Substitutions in a minibinder against a Bradyrhizobium GIN domain-containing protein

Target sequence: ADFGRLVAQKTSVNMSGSTKLKLADAKQDMLRVVMSGSSAMTASGTAHEVSLDSAGSSRANLGGLITEQASAKIHGSGDVDLAPRQDADISVSGSAVVKLHGAVARVNSHVSGSGEIKRVP

Starting binder sequence: SSASISISAYDDGNLYAEYEEDGKSFYFKFEDGKLYPLASDEDFTEEEKEEIRKEVLELIKSLRNN

In silico complex, binder last:
Amino acid sequence: ADFGRLVAQKTSVNMSGSTKLKLADAKQDMLRVVMSGSSAMTASGTAHEVSLDSAGSSRANLGGLITEQASAKIHGSGDVDLAPRQDADISVSGSAVVKLHGAVARVNSHVSGSGEIKRVP
Amino acid sequence: SSASISISAYDDGNLYAEYEEDGKSFYFKFEDGKLYPLASDEDFTEEEKEEIRKEVLELIKSLRNN
Repeated sequence: ADFGRLVAQKTSVNMSGSTKLKLADAKQDMLRVVMSGSSAMTASGTAHEVSLDSAGSSRANLGGLITEQASAKIHGSGDVDLAPRQDADISVSGSAVVKLHGAVARVNSHVSGSGEIKRVP
Repeated sequence: SSASISISAYDDGNLYAEYEEDGKSFYFKFEDGKLYPLASDEDFTEEEKEEIRKEVLELIKSLRNN
């Protein structure tokens, strides 16, 4: 049996300051992550959709979280790893580097500043 | 109806949680390894509160503070 599996289909994680969290074995419909300051998050598992709003020097290591869709708005200089299979909608304002893992079918992107969005097969 | 859980982390070393379903909320603080219920909507039955507490605790166990 899968004791400890969530029945709630939407989860939000909000982080500020210098907080660090690791989410293991996620199984969500929707995961929303809001990060500020110098916070750090790592996640593994699956979700239908992940939405990330990041500011400051936060680090989102979500390459182990396999999704169908990912959206991200990143303001500042934090690094981000995501693994959408179908759609990515990424906006970077500042100098952050966003890495999209796997064979993403469709990417919409906007970069303002010195940041970049890279595909990593 | 769907349910959602929101977890917030701040520099005080605690996690704060809100379970929300159909406009009703149940709040928690996770401190020193224990999950403390805070405010809850009176329309939750005691059975519902215990099930929600277990669900919130399991999400928090999936999260690790470093």

All structures and effects on binding were computed, and none has been tested by experiment.

The first variant put isoleucine in place of binder Ala3, which grazed target Gln9 and Lys10, and glutamate in place of Ala9, which paired its backbone with target Asn14 and Ser16 and rested on Thr19. It was expected to reduce affinity sharply. No reliable bound arrangement emerged, so neither substitution could be singled out.

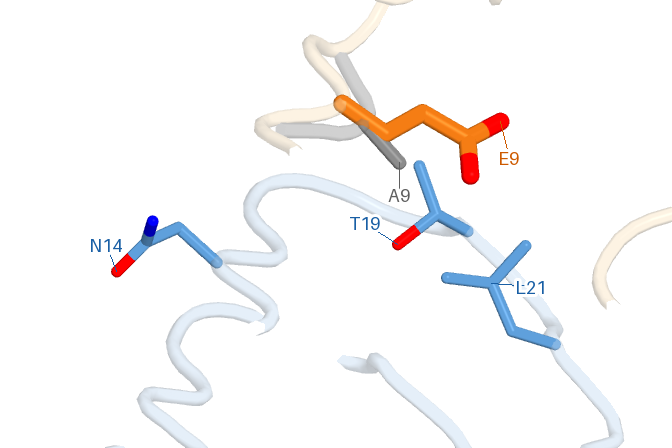
Glutamate in place of binder Ala9 near target Asn14, Thr19 and Leu21, with the old side chain gray, the new one orange and target residues blue. Throughout, dashed lines are the polar contacts of just the one model drawn; only those that persist from model to model count as bonds in the text.

Glutamate in place of Asp11, which met the target's Gly17–Ser18 loop, was paired with methionine in place of Leu63, which lay against target Leu23. The pair was predicted to destabilize the complex. Both residues kept their partners, and although binder Leu59 left target Thr11, the contacts offered no clear explanation.

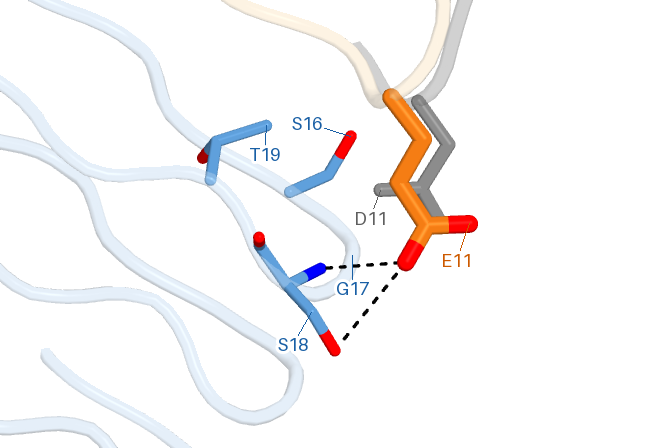
Glutamate in place of binder Asp11, beside target Ser16, Gly17, Ser18 and Thr19.

Glutamate in place of Asp11 was tried again, with threonine in place of Ser8, leucine in place of Glu55 and aspartate in place of Glu58. Ser8 had hydrogen-bonded to target Asn14, Glu55 had touched target Val7, and Glu58 had no steady partner. Predicted affinity fell steeply. The hydrogen bonds to target Asn14 and Ser18 gave way to simple contact, and Leu55 hardly reached the target, losses that may have outweighed a new salt bridge from binder Glu21 to target Arg5.

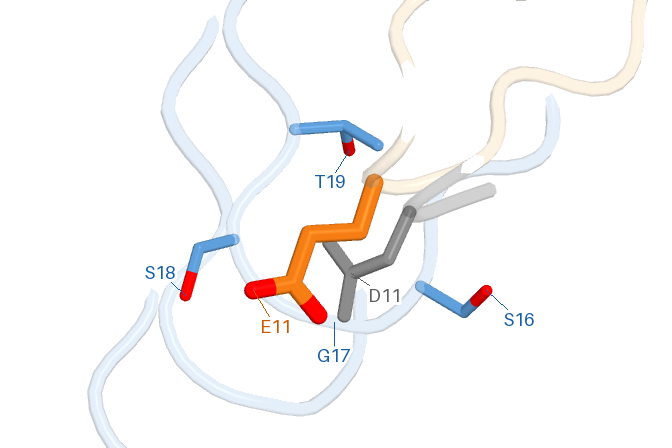
Glutamate in place of binder Asp11, with target residues Ser16 through Thr19.

Another variant had asparagine in place of Ala3, valine in place of both Leu15 and Leu63, and alanine in place of Leu59. The three leucines had met target Leu21 (faintly), Leu23 and Thr11, respectively. Strong destabilization was predicted. Asn3 gained hydrogen bonds, but the binder shifted and its Arg64 lost backbone pairing with target Lys22. Shrinking three leucines probably left the hydrophobic interface underfilled.

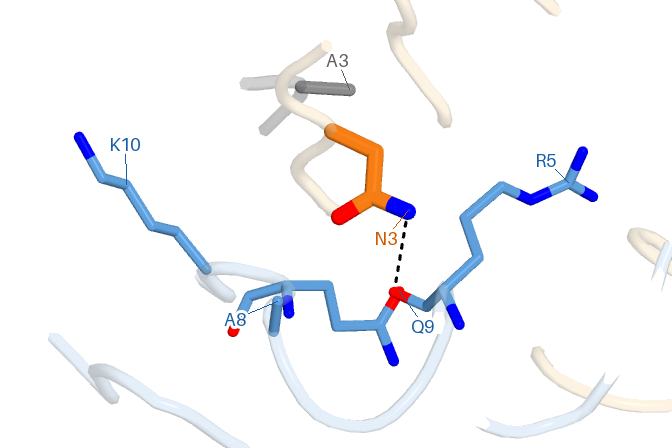
Asparagine in place of binder Ala3, near target Arg5, Ala8, Gln9 and Lys10.

Glycine in place of Ser6, a hydrogen-bond partner of target Asn14, came with tyrosine in place of Ala9, next to target Thr19. These were expected to reduce affinity greatly, and no dependable complex was modeled. Glycine may have loosened the binder's pairing strand while tyrosine crowded its end.

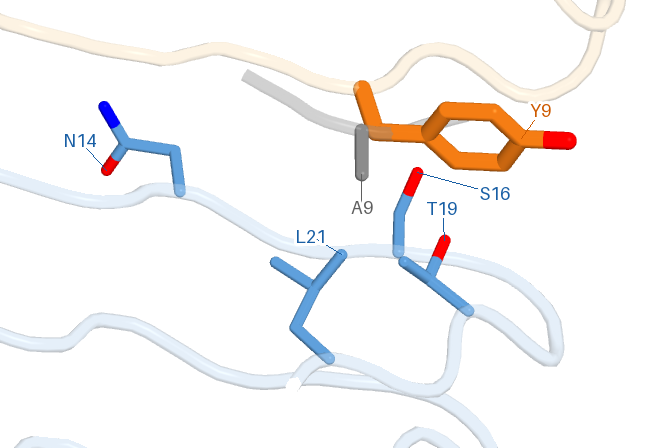
Tyrosine in place of binder Ala9, among target Asn14, Ser16, Thr19 and Leu21.

Next came phenylalanine in place of Ile5, whose backbone paired with target Lys10 and Ser12, and tryptophan in place of Leu15, which brushed target Leu21. The complex was predicted to be much less stable. Phe5 kept the pairing and Trp15 pressed on target Leu21, but binder Leu59 left target Thr11, and target Lys22 paired with binder residue 63 instead of 64. The bulky rings may have displaced the binder's C-terminal strand.

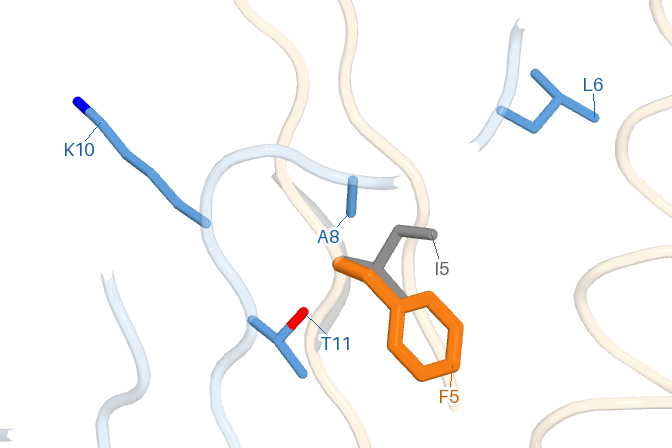
Phenylalanine in place of binder Ile5, near target Leu6, Ala8, Lys10 and Thr11.

Proline in place of Ala3, lightly touching target Gln9 and Lys10, was combined with threonine in place of Ser6, bonded to target Asn14. This variant was expected to enhance affinity and became the parent sequence. Pro3 settled against target Ala8 and Thr6 against target Ser12, although binder residues 6 and 8 both lost their hydrogen bonds to target Asn14. Proline may have stiffened the N-terminal loop, and β-branched threonine suits a strand, but their contributions were not separated.

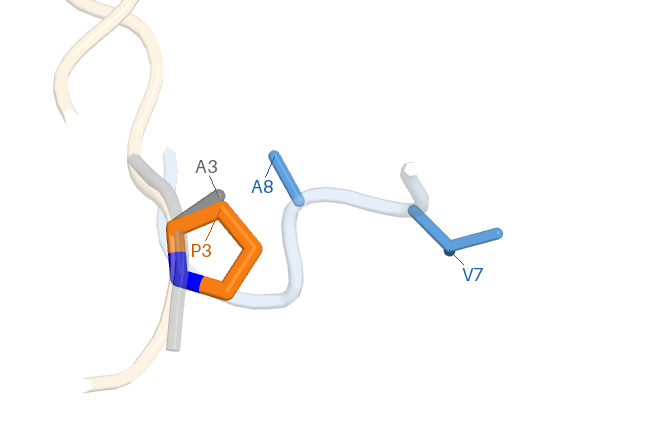
Proline in place of binder Ala3, beside target Val7 and Ala8.

The following variant carried asparagine in place of Ser8, lysine in place of Ser62, methionine in place of Leu63 and glutamate in place of Arg64. Ser8 now only skimmed target Asn14, while the other three met target Ala24, Leu23 and Lys22, respectively. The set was predicted to stabilize the complex, and all four were carried forward. Asn8 hydrogen-bonded to target Asn14, Lys62 added a bond to the target Asp25 backbone, Met63 spanned target Leu21 and Leu23, and binder Leu15 closed on target Leu21. Glu64 kept its backbone pairing and plausibly suited the positive target Lys22 better than arginine. Met63 had also appeared in a less favorable variant, so the credit stayed with the group.

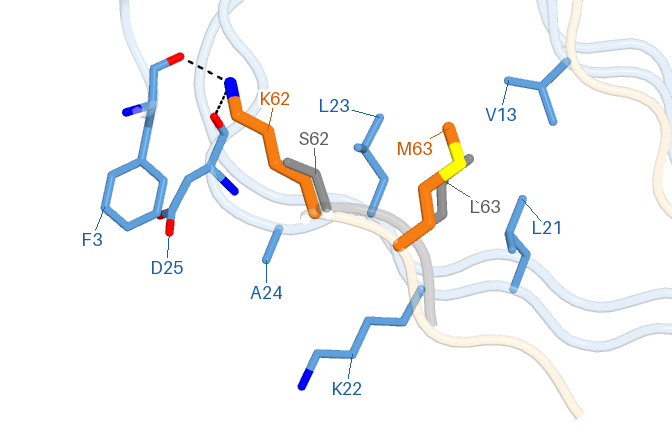
Lysine in place of binder Ser62 and methionine in place of Leu63, with target Leu21 through Asp25, Phe3 and Val13.

Arginine in place of both Ser2 and Met63 was then tested with leucine in place of Pro3 and glutamate in place of Asp11. Ser2 and Pro3 had lightly touched the region around target Lys10, Asp11 had held the target's Gly17–Ser18 loop, and Met63 had covered target Leu21 and Leu23. A large loss of affinity was expected. No credible binding mode was found; placing a charge against two leucines was one possible cause.

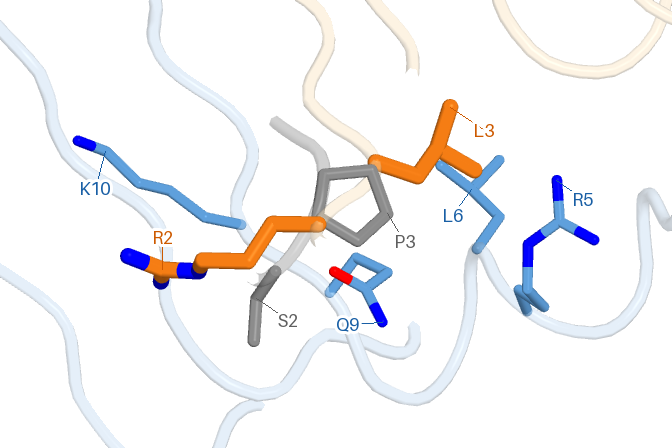
Leucine in place of binder Pro3 and arginine in place of Ser2, near target Arg5, Leu6, Gln9 and Lys10.

One variant combined valine in place of Ile5, alanine in place of Glu55, phenylalanine in place of Lys62 and tyrosine in place of Met63. Ile5 and Glu55 had both touched target Ala8, Lys62 had bonded to target Ala24 and Asp25, and Met63 had spanned the two target leucines. It was predicted to destabilize the complex. The binder slid, bringing Phe62 to target Lys22 and Tyr63 to target Thr19 and Leu21, while the Ala8 contacts disappeared. The aromatic pair perhaps fitted poorly in the original strand alignment.

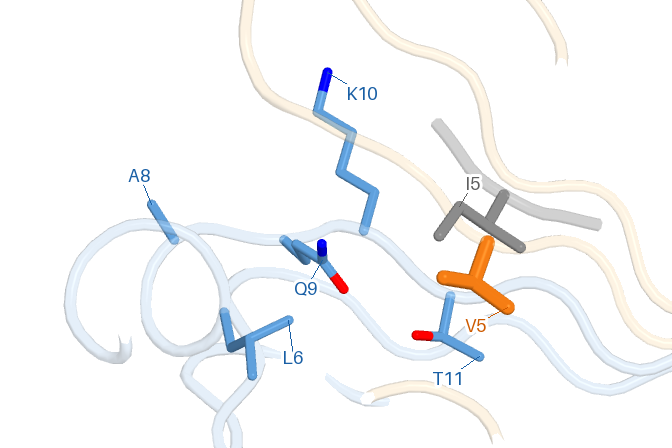
Valine in place of binder Ile5, with target Leu6 and Ala8 through Thr11.

Valine in place of Glu21, which had no steady target contact, was tested alone. It was expected to enhance affinity and joined the parent sequence. Val21 itself only brushed target Leu6, but binder Pro3 and Tyr19 now lay against that leucine, and Tyr19 hydrogen-bonded to its backbone. Removing a charge probably let the target's short helix nestle into a more hydrophobic patch.

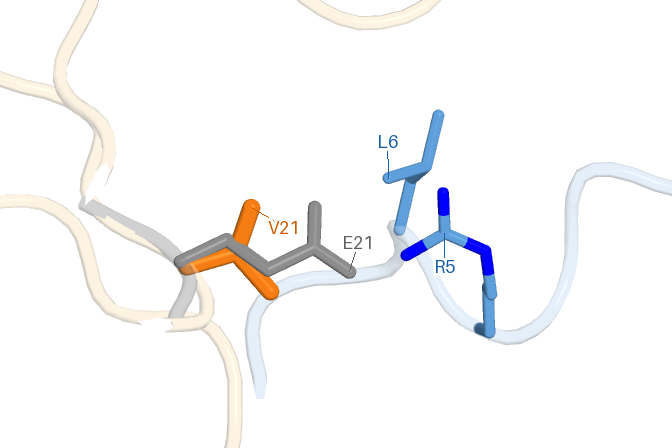
Valine in place of binder Glu21, near target Arg5 and Leu6.

Lysine in place of Tyr10, a loop residue just reaching target Ser16 and Thr19, left predicted affinity essentially unchanged and was not kept. Lys10 still grazed target Thr19. Binder Ala9 lost its bond to target Ser16 and binder Leu59 left target Thr11, apparently at little cost.

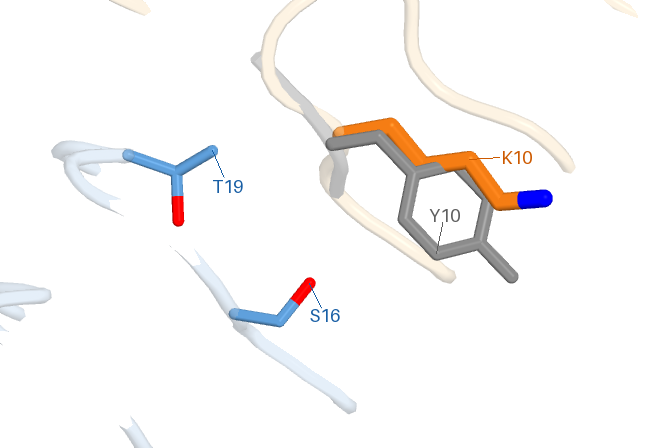
Lysine in place of binder Tyr10, beside target Ser16 and Thr19.

Threonine in place of Ser4, which leaned on target Lys10, was predicted to make little difference to stability, and the parent sequence stood. Thr4 made the same contact, suggesting that either small hydroxyl side chain fitted, though binder Glu55 lost its hydrogen bond to target Ala8.

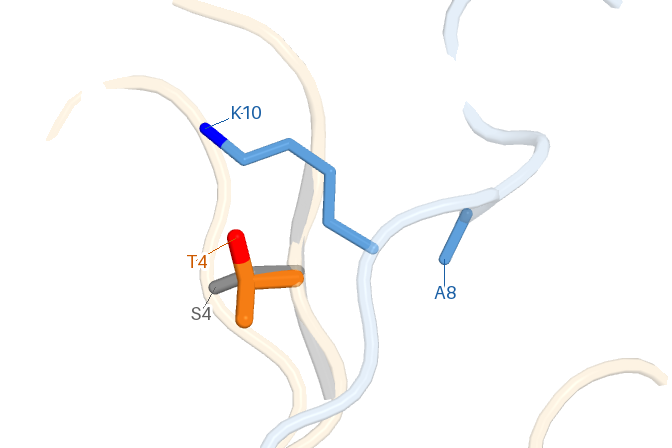
Threonine in place of binder Ser4, near target Ala8 and Lys10.

Glutamate in place of Ser4, beside target Lys10, accompanied valine in place of Lys62, asparagine in place of Glu64 and aspartate in place of Asn65. Lys62 and Glu64 had paired with target Ala24 and Lys22, and Asn65 had grazed target Lys20 and Leu21. Together they were expected to reduce affinity. Asp65 formed a salt bridge with target Lys20, but residues 62 and 64 lost their backbone pairing, which likely mattered more than an exposed charge pair.

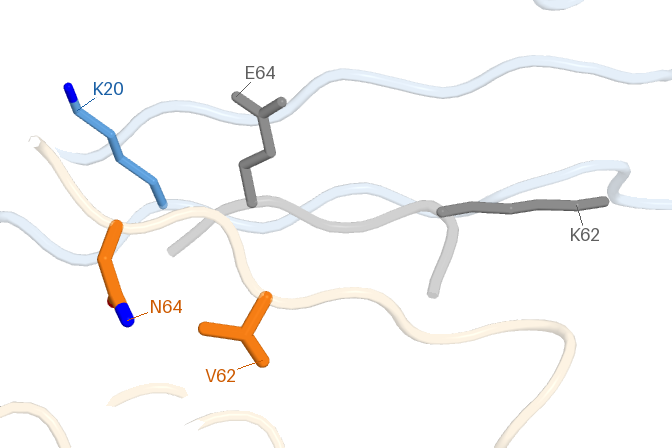
Valine in place of binder Lys62 and asparagine in place of Glu64, with target Lys20 and the old binder laid onto the new pose.

Tyrosine in place of Ala9, by target Asn14, Ser16 and Thr19, returned alongside tyrosine in place of Asn66, whose backbone paired with target Lys20. A less stable complex was predicted. Tyr66 added contacts along target Lys20 to Lys22 and a hydrogen bond to target Thr42, but Tyr9 lacked the bond to target Ser16, and binder Leu15 left target Leu21. Limited room at position 9 would fit all the larger residues tried there, although none was tested alone.

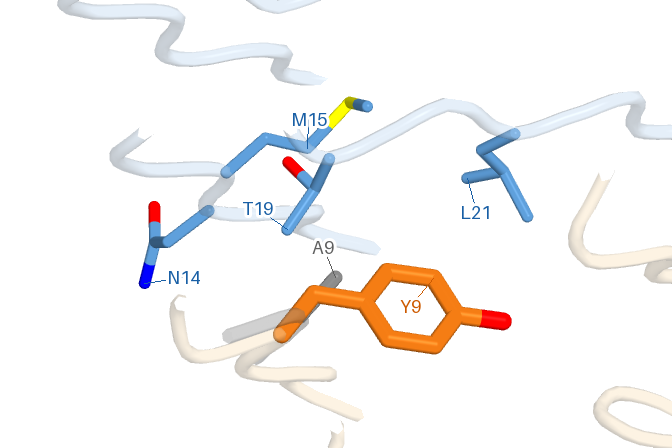
Tyrosine in place of binder Ala9, among target Asn14, Met15, Thr19 and Leu21.

Isoleucine in place of Pro3, which lay along target Leu6 to Gln9, was paired with lysine in place of Glu51, which touched target Phe3. This was expected to reduce affinity. Ile3 kept proline's contacts and added a backbone bond to target Lys10, but Lys51 moved to target Leu6, which binder Tyr19 and Glu48 no longer packed against. The grip on the target's short helix seemed to have loosened.

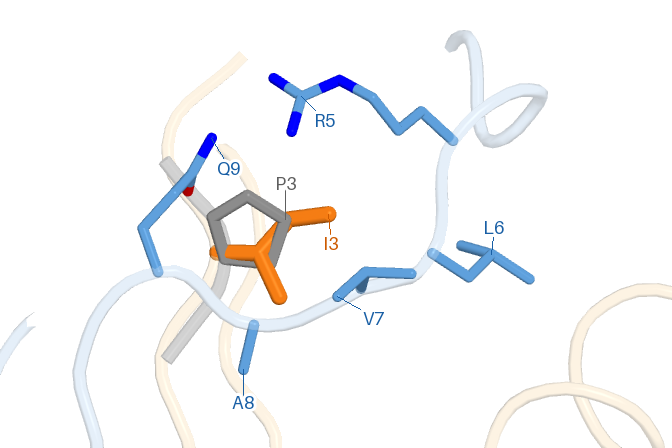
Isoleucine in place of binder Pro3, with target residues Arg5 through Gln9.

The best design carried Pro3, Thr6, Asn8, Val21, Lys62, Met63 and Glu64. It was modeled with a confident interface and was predicted to form a far more stable complex than the starting design.

Final binder sequence: SSPSITINAYDDGNLYAEYEVDGKSFYFKFEDGKLYPLASDEDFTEEEKEEIRKEVLELIKKMENN

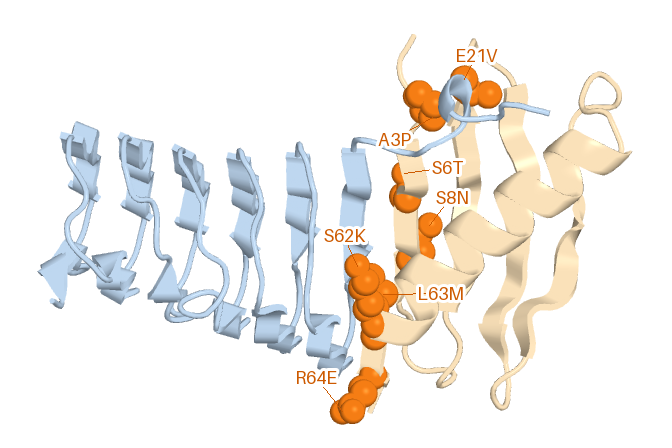
The whole final complex, with the target pale blue, the binder pale orange and side chains that differ from the start as orange spheres.

The predictions favored a binder that paired backbones with two target strands: binder residues 3 to 9 along target Gln9 to Ser16, and binder residues 62 to 66 along target Ala24 to Lys20. On the first stretch they favored proline at 3, serine or threonine at 4, isoleucine at 5 and 7, threonine at 6, asparagine at 8 and a small alanine at 9, followed by the short Asp11 at the target's Gly17–Ser18 loop. On the second they favored Lys62, Glu64 and a flexible hydrophobic Met63, which covered the target's Leu21–Leu23 patch with binder Leu15. Binder Tyr19 and an uncharged Val21 suited target Leu6, while binder Glu47, Glu48, Glu51 and Glu55 lined target Phe3 to Ala8.

Only the gain from Val21 was isolated, so the warnings also rested on combined substitutions. The predictions disfavored larger residues at 9, glutamate at 11, replacing Pro3, aromatic rings at 5, 15, 62 and 63, shrinking the interface leucines, and trading backbone pairing for an exposed salt bridge.